Nanobody mutations against the plasmid replication, integration and excision activator from Actinomycetes

Target sequence (possibly one domain of the protein): MPSYAIDSKRQPMTATGIVEPVFEWEETPDGRRRPSETQARNEATGMPLWQVEVLYTQVVFGRRSTATAMVTVDAEEEPKPRDLSPIGFVALRAEVRVNKAGGITEYWNAESVLLPSSSSKPAGAGNPNDKAAA

Starting nanobody, numbered sequentially along the chain: QVQLVESGGGVVQAGGSLRLSCAASGSGVDIHIMAWYRQAPGNVRRLVAAITLKSGDTNYEDSVRGRFTISRDNAENTVSLQMNSLKPEDTAIYYCNVLARRGGAPGSFQSWGQGTQVTVSS

Modelled complex:
């Protein structure tokens, strides 16, 4: 499958606020496959996988339109982007597949989420990694 | 399928006001974001305002912040855009947009209204 690196700074994206865990697939006794209740993990990092829904602008045949994608990342905790806010990704990639109907399906993934800097914390807490919703 | 019914466009003098409305309907779908986009001649279609139906969180293009207000009526799946202090640069086709999910299917899909012309004369 061809996979392409995407410059996240040149491909602005907006978080919809939907973040979902990725589940492992299991085989039923009759040979069918279905999602289990076990969250999948990145083999290399051991961290749980999440899908972050985004909106972005694409150009198809000279026409500009708004598209959606699910960007898969691994993270110890569920990413919590603010609804309808800008979002970026480290090492964003798109994998392109031809589906059974002969169309194009894109699978998006990244190493991590980059959220806009927004931090608000009571005096004395001292945790620089905390982010406040903007 | 989501059906969108838009209303409220027209011609207004600079400094005036207009209110756009969009009602969404469809069975088997969960609408989670409604939005207004606009497209001026020679430009891309750009987000004007969006609102999440669950939380009511909003996002506005900077040029309309403080002048435009998006609001929702979840009982009717309706969104309105109150446009005050209109300027000639607000002249565009305004499109209603929904982001919705089908039950059991991954990912959201979009539906678009037909567009309504807003013209602000100087």
């Amino acid at each position: 499958m061809p996979s392409y690196a995407i410059d996240s700074k040149r491909q602005p994206m907006t978080a919809t606020g939907i973040v979902e865990p990725v589940f492992e697939w299991e085989e039923t006794p009759d040979g069918r496959r279905r999602p289990s209740e076990t969250q999948a993990r990145n083999e290399a990092t051991g961290m749980p996988l999440w899908q972050v829904e985004v909106l972005y602008t694409q150009v198809v045949f000279g026409r500009r339109s708004t598209a959606t994608a699910m960007v898969t990342v691994d993270a110890e905790e569920e990413p919590k982007p603010r609804d309808l806010s800008p979002i970026g990704f480290v090492a964003l990639r798109a994998e392109v597949r031809v589906n059974k109907a002969g169309g194009i399906t894109e699978y998006w993934n990244a190493e991590s989420v980059l959220l806009p800097s927004s931090s608000s914390k009571p005096a004395g807490a001292g945790n620089p990694n905390d982010k406040a919703a903007a | 399928q989501v059906q969108l019914v838009e209303s409220g466009g027209g011609v207004v003098q600079a400094g005036g006001s207009l209110r756009l409305s969009c009602a969404a309907s469809g069975s088997g779908v969960d609408i989670h974001i409604m939005a207004w986009y606009r497209q001026a001649p020679g430009n891309v279609r750009r987000l004007v305002a969006a609102i999440t139906l669950k939380s009511g969180d909003t996002n506005y293009e900077d040029s309309v912040r403080g002048r435009f207000t998006i609001s929702r009526d979840n009982a009717e799946n309706t969104v309105s855009l109150q446009m005050n202090s209109l300027k000639p640069e607000d002249t565009a086709i305004y499109y209603c947009n929904v982001l919705a999910r089908r039950g059991g299917a991954p990912g959201s899909f979009q539906s678009w209204g037909q567009g309504t012309q807003v013209t602000v004369s100087s």

All structures and outcomes below are model predictions, and none has been checked by experiment.

1. Mutating L to R at position 99, in CDR3, is computed to be strongly favorable. The leucine lies against target T16 and L55. The arginine keeps the T16 contact, forms a salt bridge with target E53 and hydrogen bonds to target T68, so a long cationic side chain appears to suit this partly acidic patch. The nanobody also repositions: its H32 gains a hydrogen bond to the backbone of target T16, and its framework R45 pairs backbone to backbone with target T66. This variant becomes the working design.

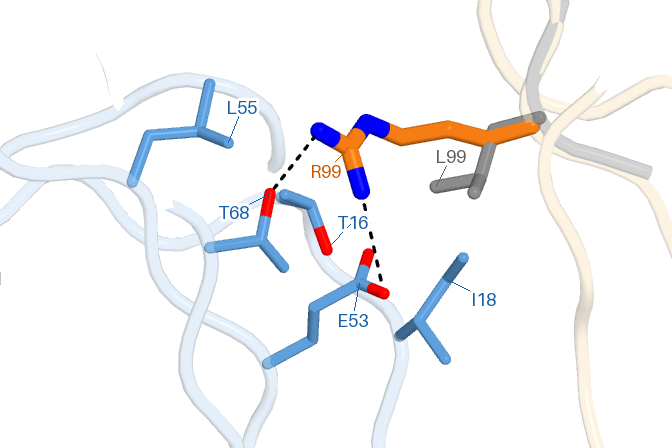
L to R at position 99 near target T16, E53, L55 and T68, with the old binder overlaid on the new pose (old side chain gray, new orange, target residues blue). Only one of the repeated predictions is pictured each time, with dashes for its possible hydrogen bonds; a bond that most other predictions lack is treated as absent in the text.

2. This variant combines I to Q at position 51, S to P at position 55 and R to Y at position 99. It is computed to be strongly unfavorable and is dropped. The model cannot place the nanobody with confidence, so there are no new contacts to read. Tyrosine cannot reproduce the salt bridge to target E53, but the two CDR2 mutations may also contribute.

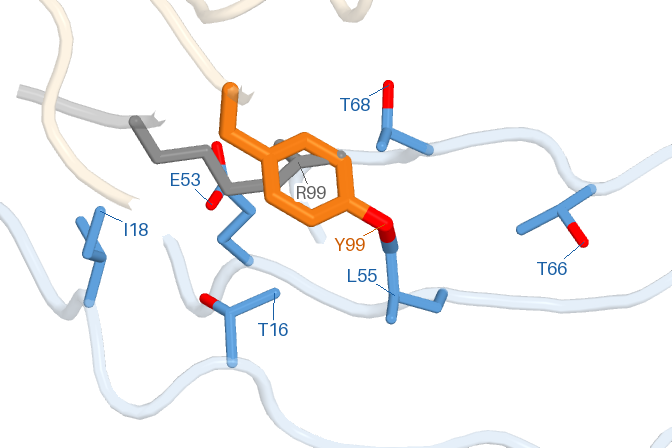
R to Y at position 99, with target T16, E53, T66 and T68.

3. On its own, R to S at position 99 is computed to be highly unfavorable, and no reliable binding mode emerges. Serine is uncharged and probably too short to span target T16, E53 and T68 as arginine does. The working design keeps R99.

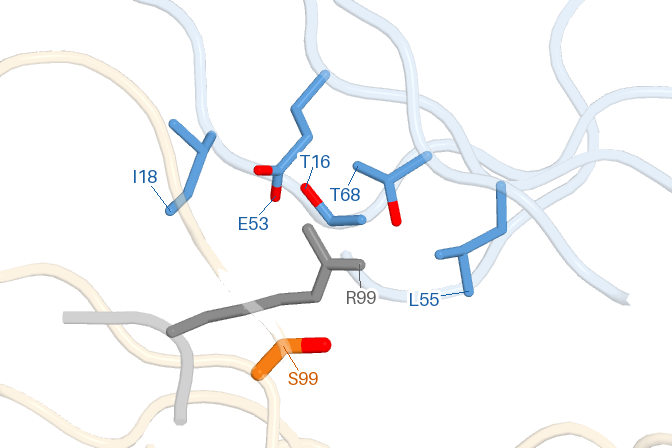
R to S at position 99, with target T16, E53 and T68.

4. I to M at position 51, in CDR2, is computed to be very unfavorable and is discarded. The isoleucine only grazes target L84, yet with methionine the placement becomes uncertain. The contacts do not explain this. Position 51 usually faces into the antibody fold, so the branched side chain may be supporting the loop.

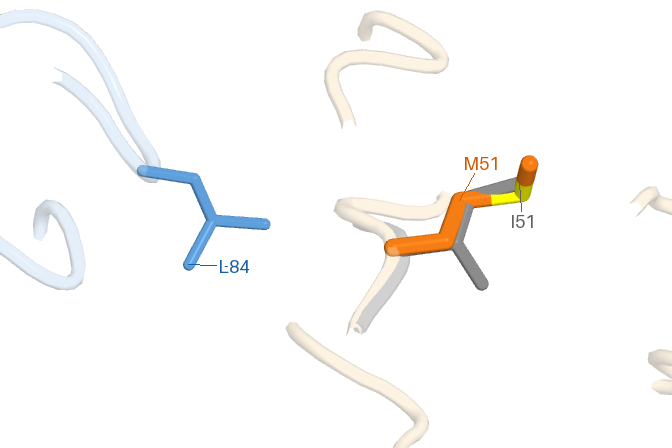
I to M at position 51, beside target L84.

5. Pairing R to S at position 99 with S to T at position 108 is computed to be strongly unfavorable, so neither is kept. Binder S108 had rested against target I18 and hydrogen bonded to target E20 through its backbone, but the variant yields no trustworthy complex. Serine at 99 does that by itself, so we learn little about the threonine.

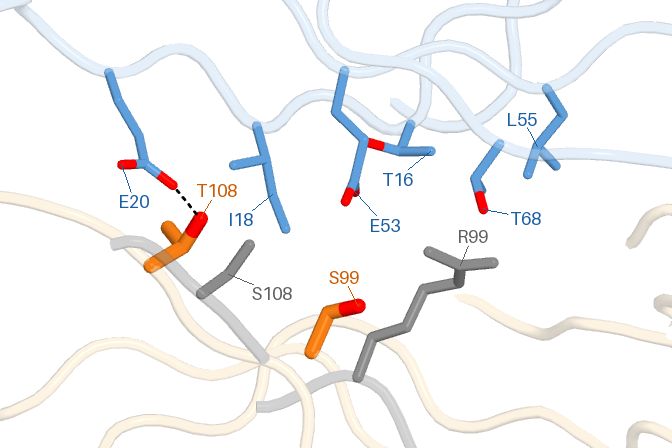
R to S at position 99 and S to T at position 108, with target I18, E20, E53 and T68.

6. Next come N to A at position 59, R to K at position 99 and G to A at position 107. The set is computed to be highly unfavorable and is dropped. The original residues touch target L84, E53 and E20, respectively, while the variant has no dependable placement. Lysine retains the charge but lacks the branched guanidinium group, which may help bridge target E53 and T68. With both alanines present, that remains a guess.

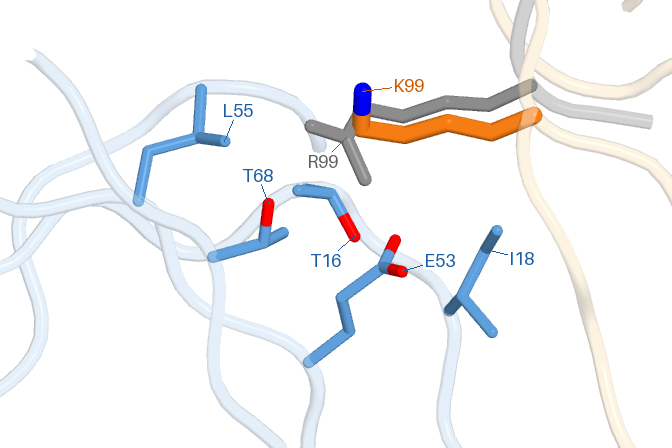
R to K at position 99, with target T16, E53 and T68.

7. H to R at position 32, together with P to R at position 106, is computed to be unfavorable. In CDR1, the histidine hydrogen bonds to the backbone of target T16 and leans on target I18, whereas the arginine only skims target G17 and I18. Binder R106 finds no consistent partner, and binder I33 loses target L84. The looser CDR1 fit may be the cost, though the mutations are not separated here. The working design is unchanged.

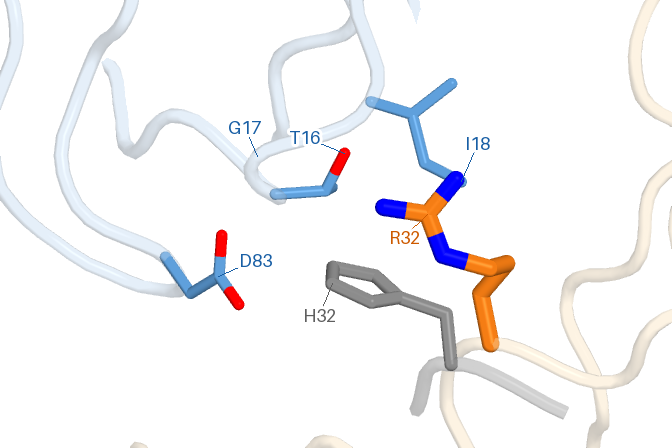
H to R at position 32, with target T16, G17 and I18.

8. A variant with I to V at position 33, P to E at position 106 and G to F at position 107 is computed to be very unfavorable and is set aside. Its placement is unresolved, leaving several possible causes. Valine shortens a side chain that touches target T16 and L84, glutamate brings negative charge near target E20, and phenylalanine may crowd the spot where the glycine backbone bonds to E20.

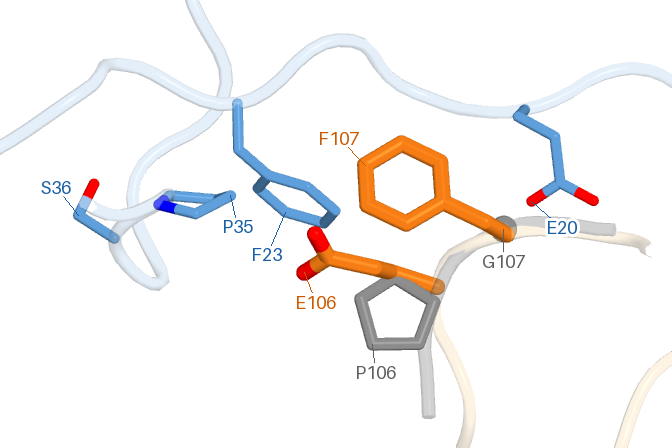
P to E at position 106 and G to F at position 107, with target E20, F23 and S36.

9. D to N at position 57 plus P to R at position 106 is computed to be favorable. The aspartate makes only glancing contact with target R82, D83 and L84. Asparagine removes a negative charge near D83 and hydrogen bonds to its backbone. At 106, where proline just brushed target E20 and F23, arginine lies against F23 and hydrogen bonds to the backbone of target S36. Either mutation could account for the gain, and both enter the working design.

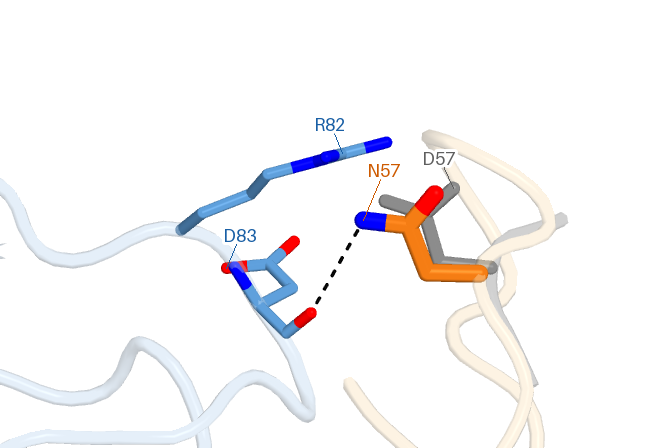
D to N at position 57, with target R82 and D83.

10. Changing S to D at position 55 is computed to be strongly unfavorable. The serine sits at the edge of target D83, and the aspartate puts a second negative charge close to it. Repulsion is the likely explanation, and S55 stays.

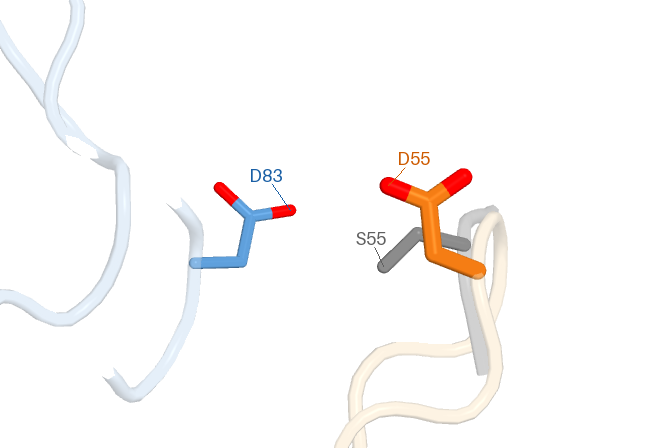
S to D at position 55, beside target D83.

11. H to R at position 32, now by itself, is computed to be highly unfavorable. The arginine forms a salt bridge with target D83 but gives up the histidine's contacts with target T16 and I18. In this arrangement, the new charge pair apparently cannot make up for leaving that loop. The mutation is not kept.

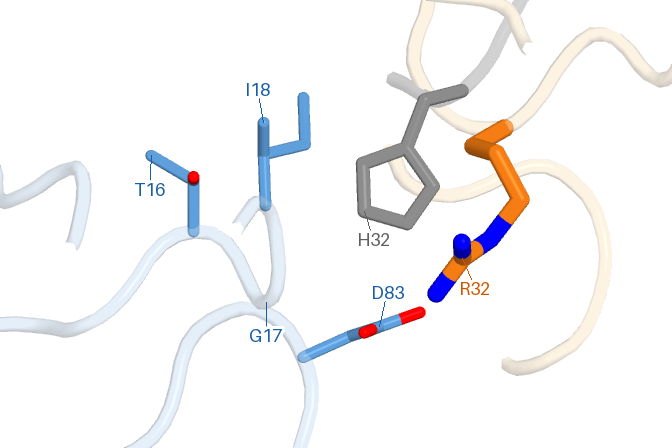
H to R at position 32, with target T16, I18 and D83.

12. With H to L at position 32, the variant is computed to be favorable and becomes the working design. Leucine loses the hydrogen bond to the backbone of target T16 but stays against target I18, which binder I33 and R99 now contact too. Binder I33 lets go of target L84, and binder R46 is no longer close to the like charge of target R64. This suggests that covering the hydrophobic I18 matters more than the histidine's hydrogen bond.

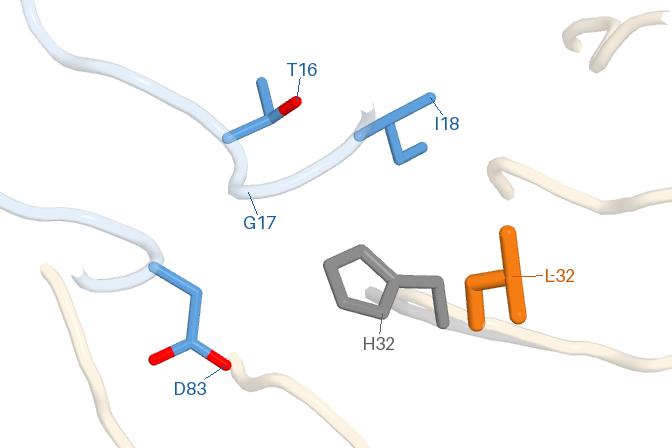
H to L at position 32, with target T16, G17 and I18.

13. G to S at position 107 is computed to be about neutral. Both residues make only marginal contact with target E20, although binder R99 loses its contact with target T16. Serine seems to fit without adding anything, and the working design keeps glycine.

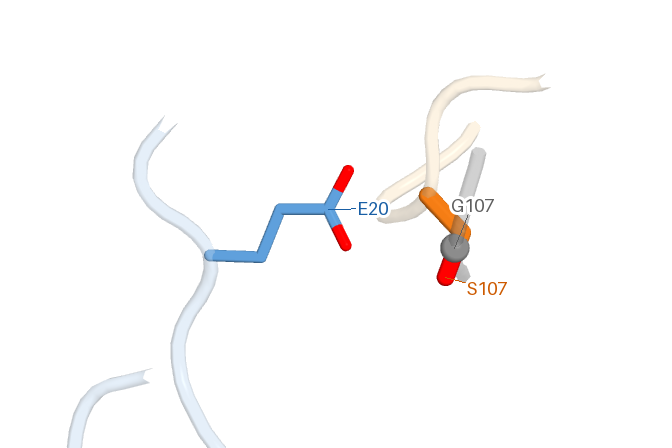
G to S at position 107, beside target E20.

14. Reverting R to L at position 99, along with G to T at position 107, is computed to be strongly unfavorable. Leucine retains target T16 but loses I18, the E53 salt bridge and the T68 hydrogen bond. The threonine only grazes target E53, and the nanobody settles differently. Losing arginine is the probable main cause, given the first variant, though threonine may contribute. Neither mutation is kept.

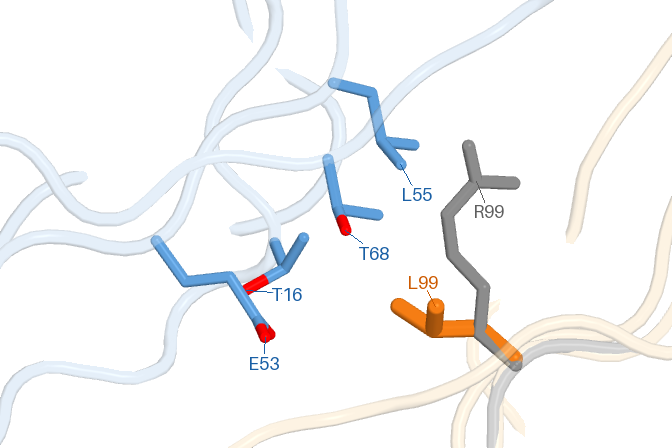
R to L at position 99 near target T16, E53 and T68, with the old binder overlaid on the new pose.

15. The combination of L to R at position 32, T to S at position 52 and N to L at position 59 is computed to be favorable and becomes the working design. The nanobody repositions, and R32 now keeps the contact with target I18 while hydrogen bonding to the backbone of target G17. Where threonine rested against target D83 and L84, serine hydrogen bonds to D83. Position 59 stays peripheral. No single mutation can be credited, but the contrast with variants 7 and 11 suggests that arginine at 32 depends on surroundings that let it sit against I18.

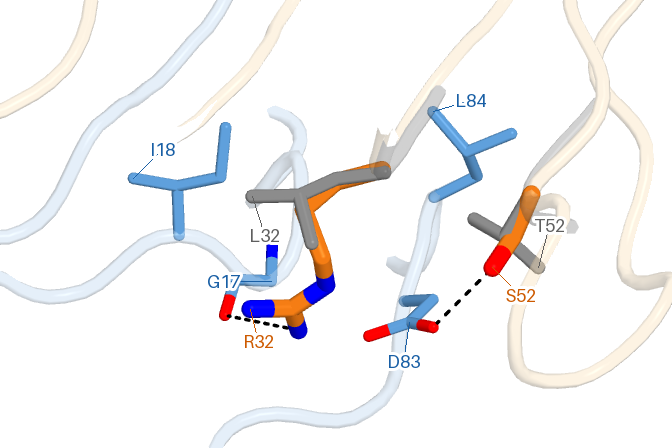
T to S at position 52 and L to R at position 32 near target G17, I18, D83 and L84, with the old binder overlaid on the new pose.

16. R to F at position 32, K to R at position 54 and S to G at position 108 are together computed to be very unfavorable. Phenylalanine still meets target I18 but cannot hydrogen bond to target G17, and glycine weakens the contact with target E20. Binder R54 gains a salt bridge with target D83, but the complex rearranges, and binder S55 loses its hydrogen bond to D83. These losses may outweigh the new charge pair, though the blame cannot be divided. The variant is dropped.

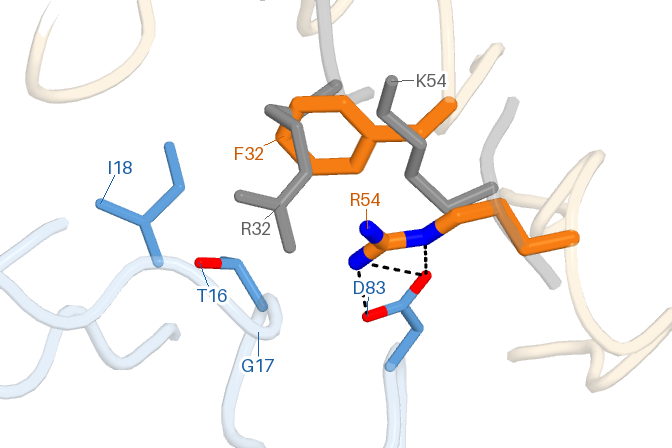
R to F at position 32 and K to R at position 54, with target G17, I18 and D83.

The best design overall is variant 15, which is computed to be far more favorable than the start and has a confidently predicted interface. It differs from the start by R32, S52, N57, L59, R99 and R106.

Final sequence: QVQLVESGGGVVQAGGSLRLSCAASGSGVDIRIMAWYRQAPGNVRRLVAAISLKSGNTLYEDSVRGRFTISRDNAENTVSLQMNSLKPEDTAIYYCNVRARRGGARGSFQSWGQGTQVTVSS

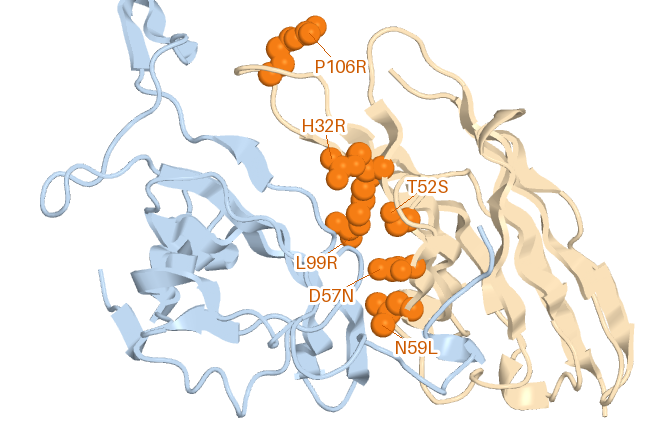
The whole final complex, with the target pale blue, the binder pale orange and the side chains that differ from the start as orange spheres.

Above all, the predictions favor arginine at binder position 99, reaching target E53 and T68. Every variant that replaces it is strongly unfavorable. Binder R101 complements it by pairing with target E20 and touching target I18.

Position 32 appears to need a side chain that stays against target I18: leucine does, and arginine can in a suitable context. Binder I33 and A50 supply nonpolar contact with target L84. Around target D83, the favored design uses small, neutral hydrogen bond donors, namely S52, S55 and N57. The framework also takes part, with binder Y37, G42, V44, R46 and L47 lying along target R63 to T66.

The predictions argue against adding negative charge beside target D83, swapping binder I51 for methionine, or trading established contacts for a salt bridge to D83. At position 107, glycine or serine is tolerated, while larger residues appear only in unfavorable combinations.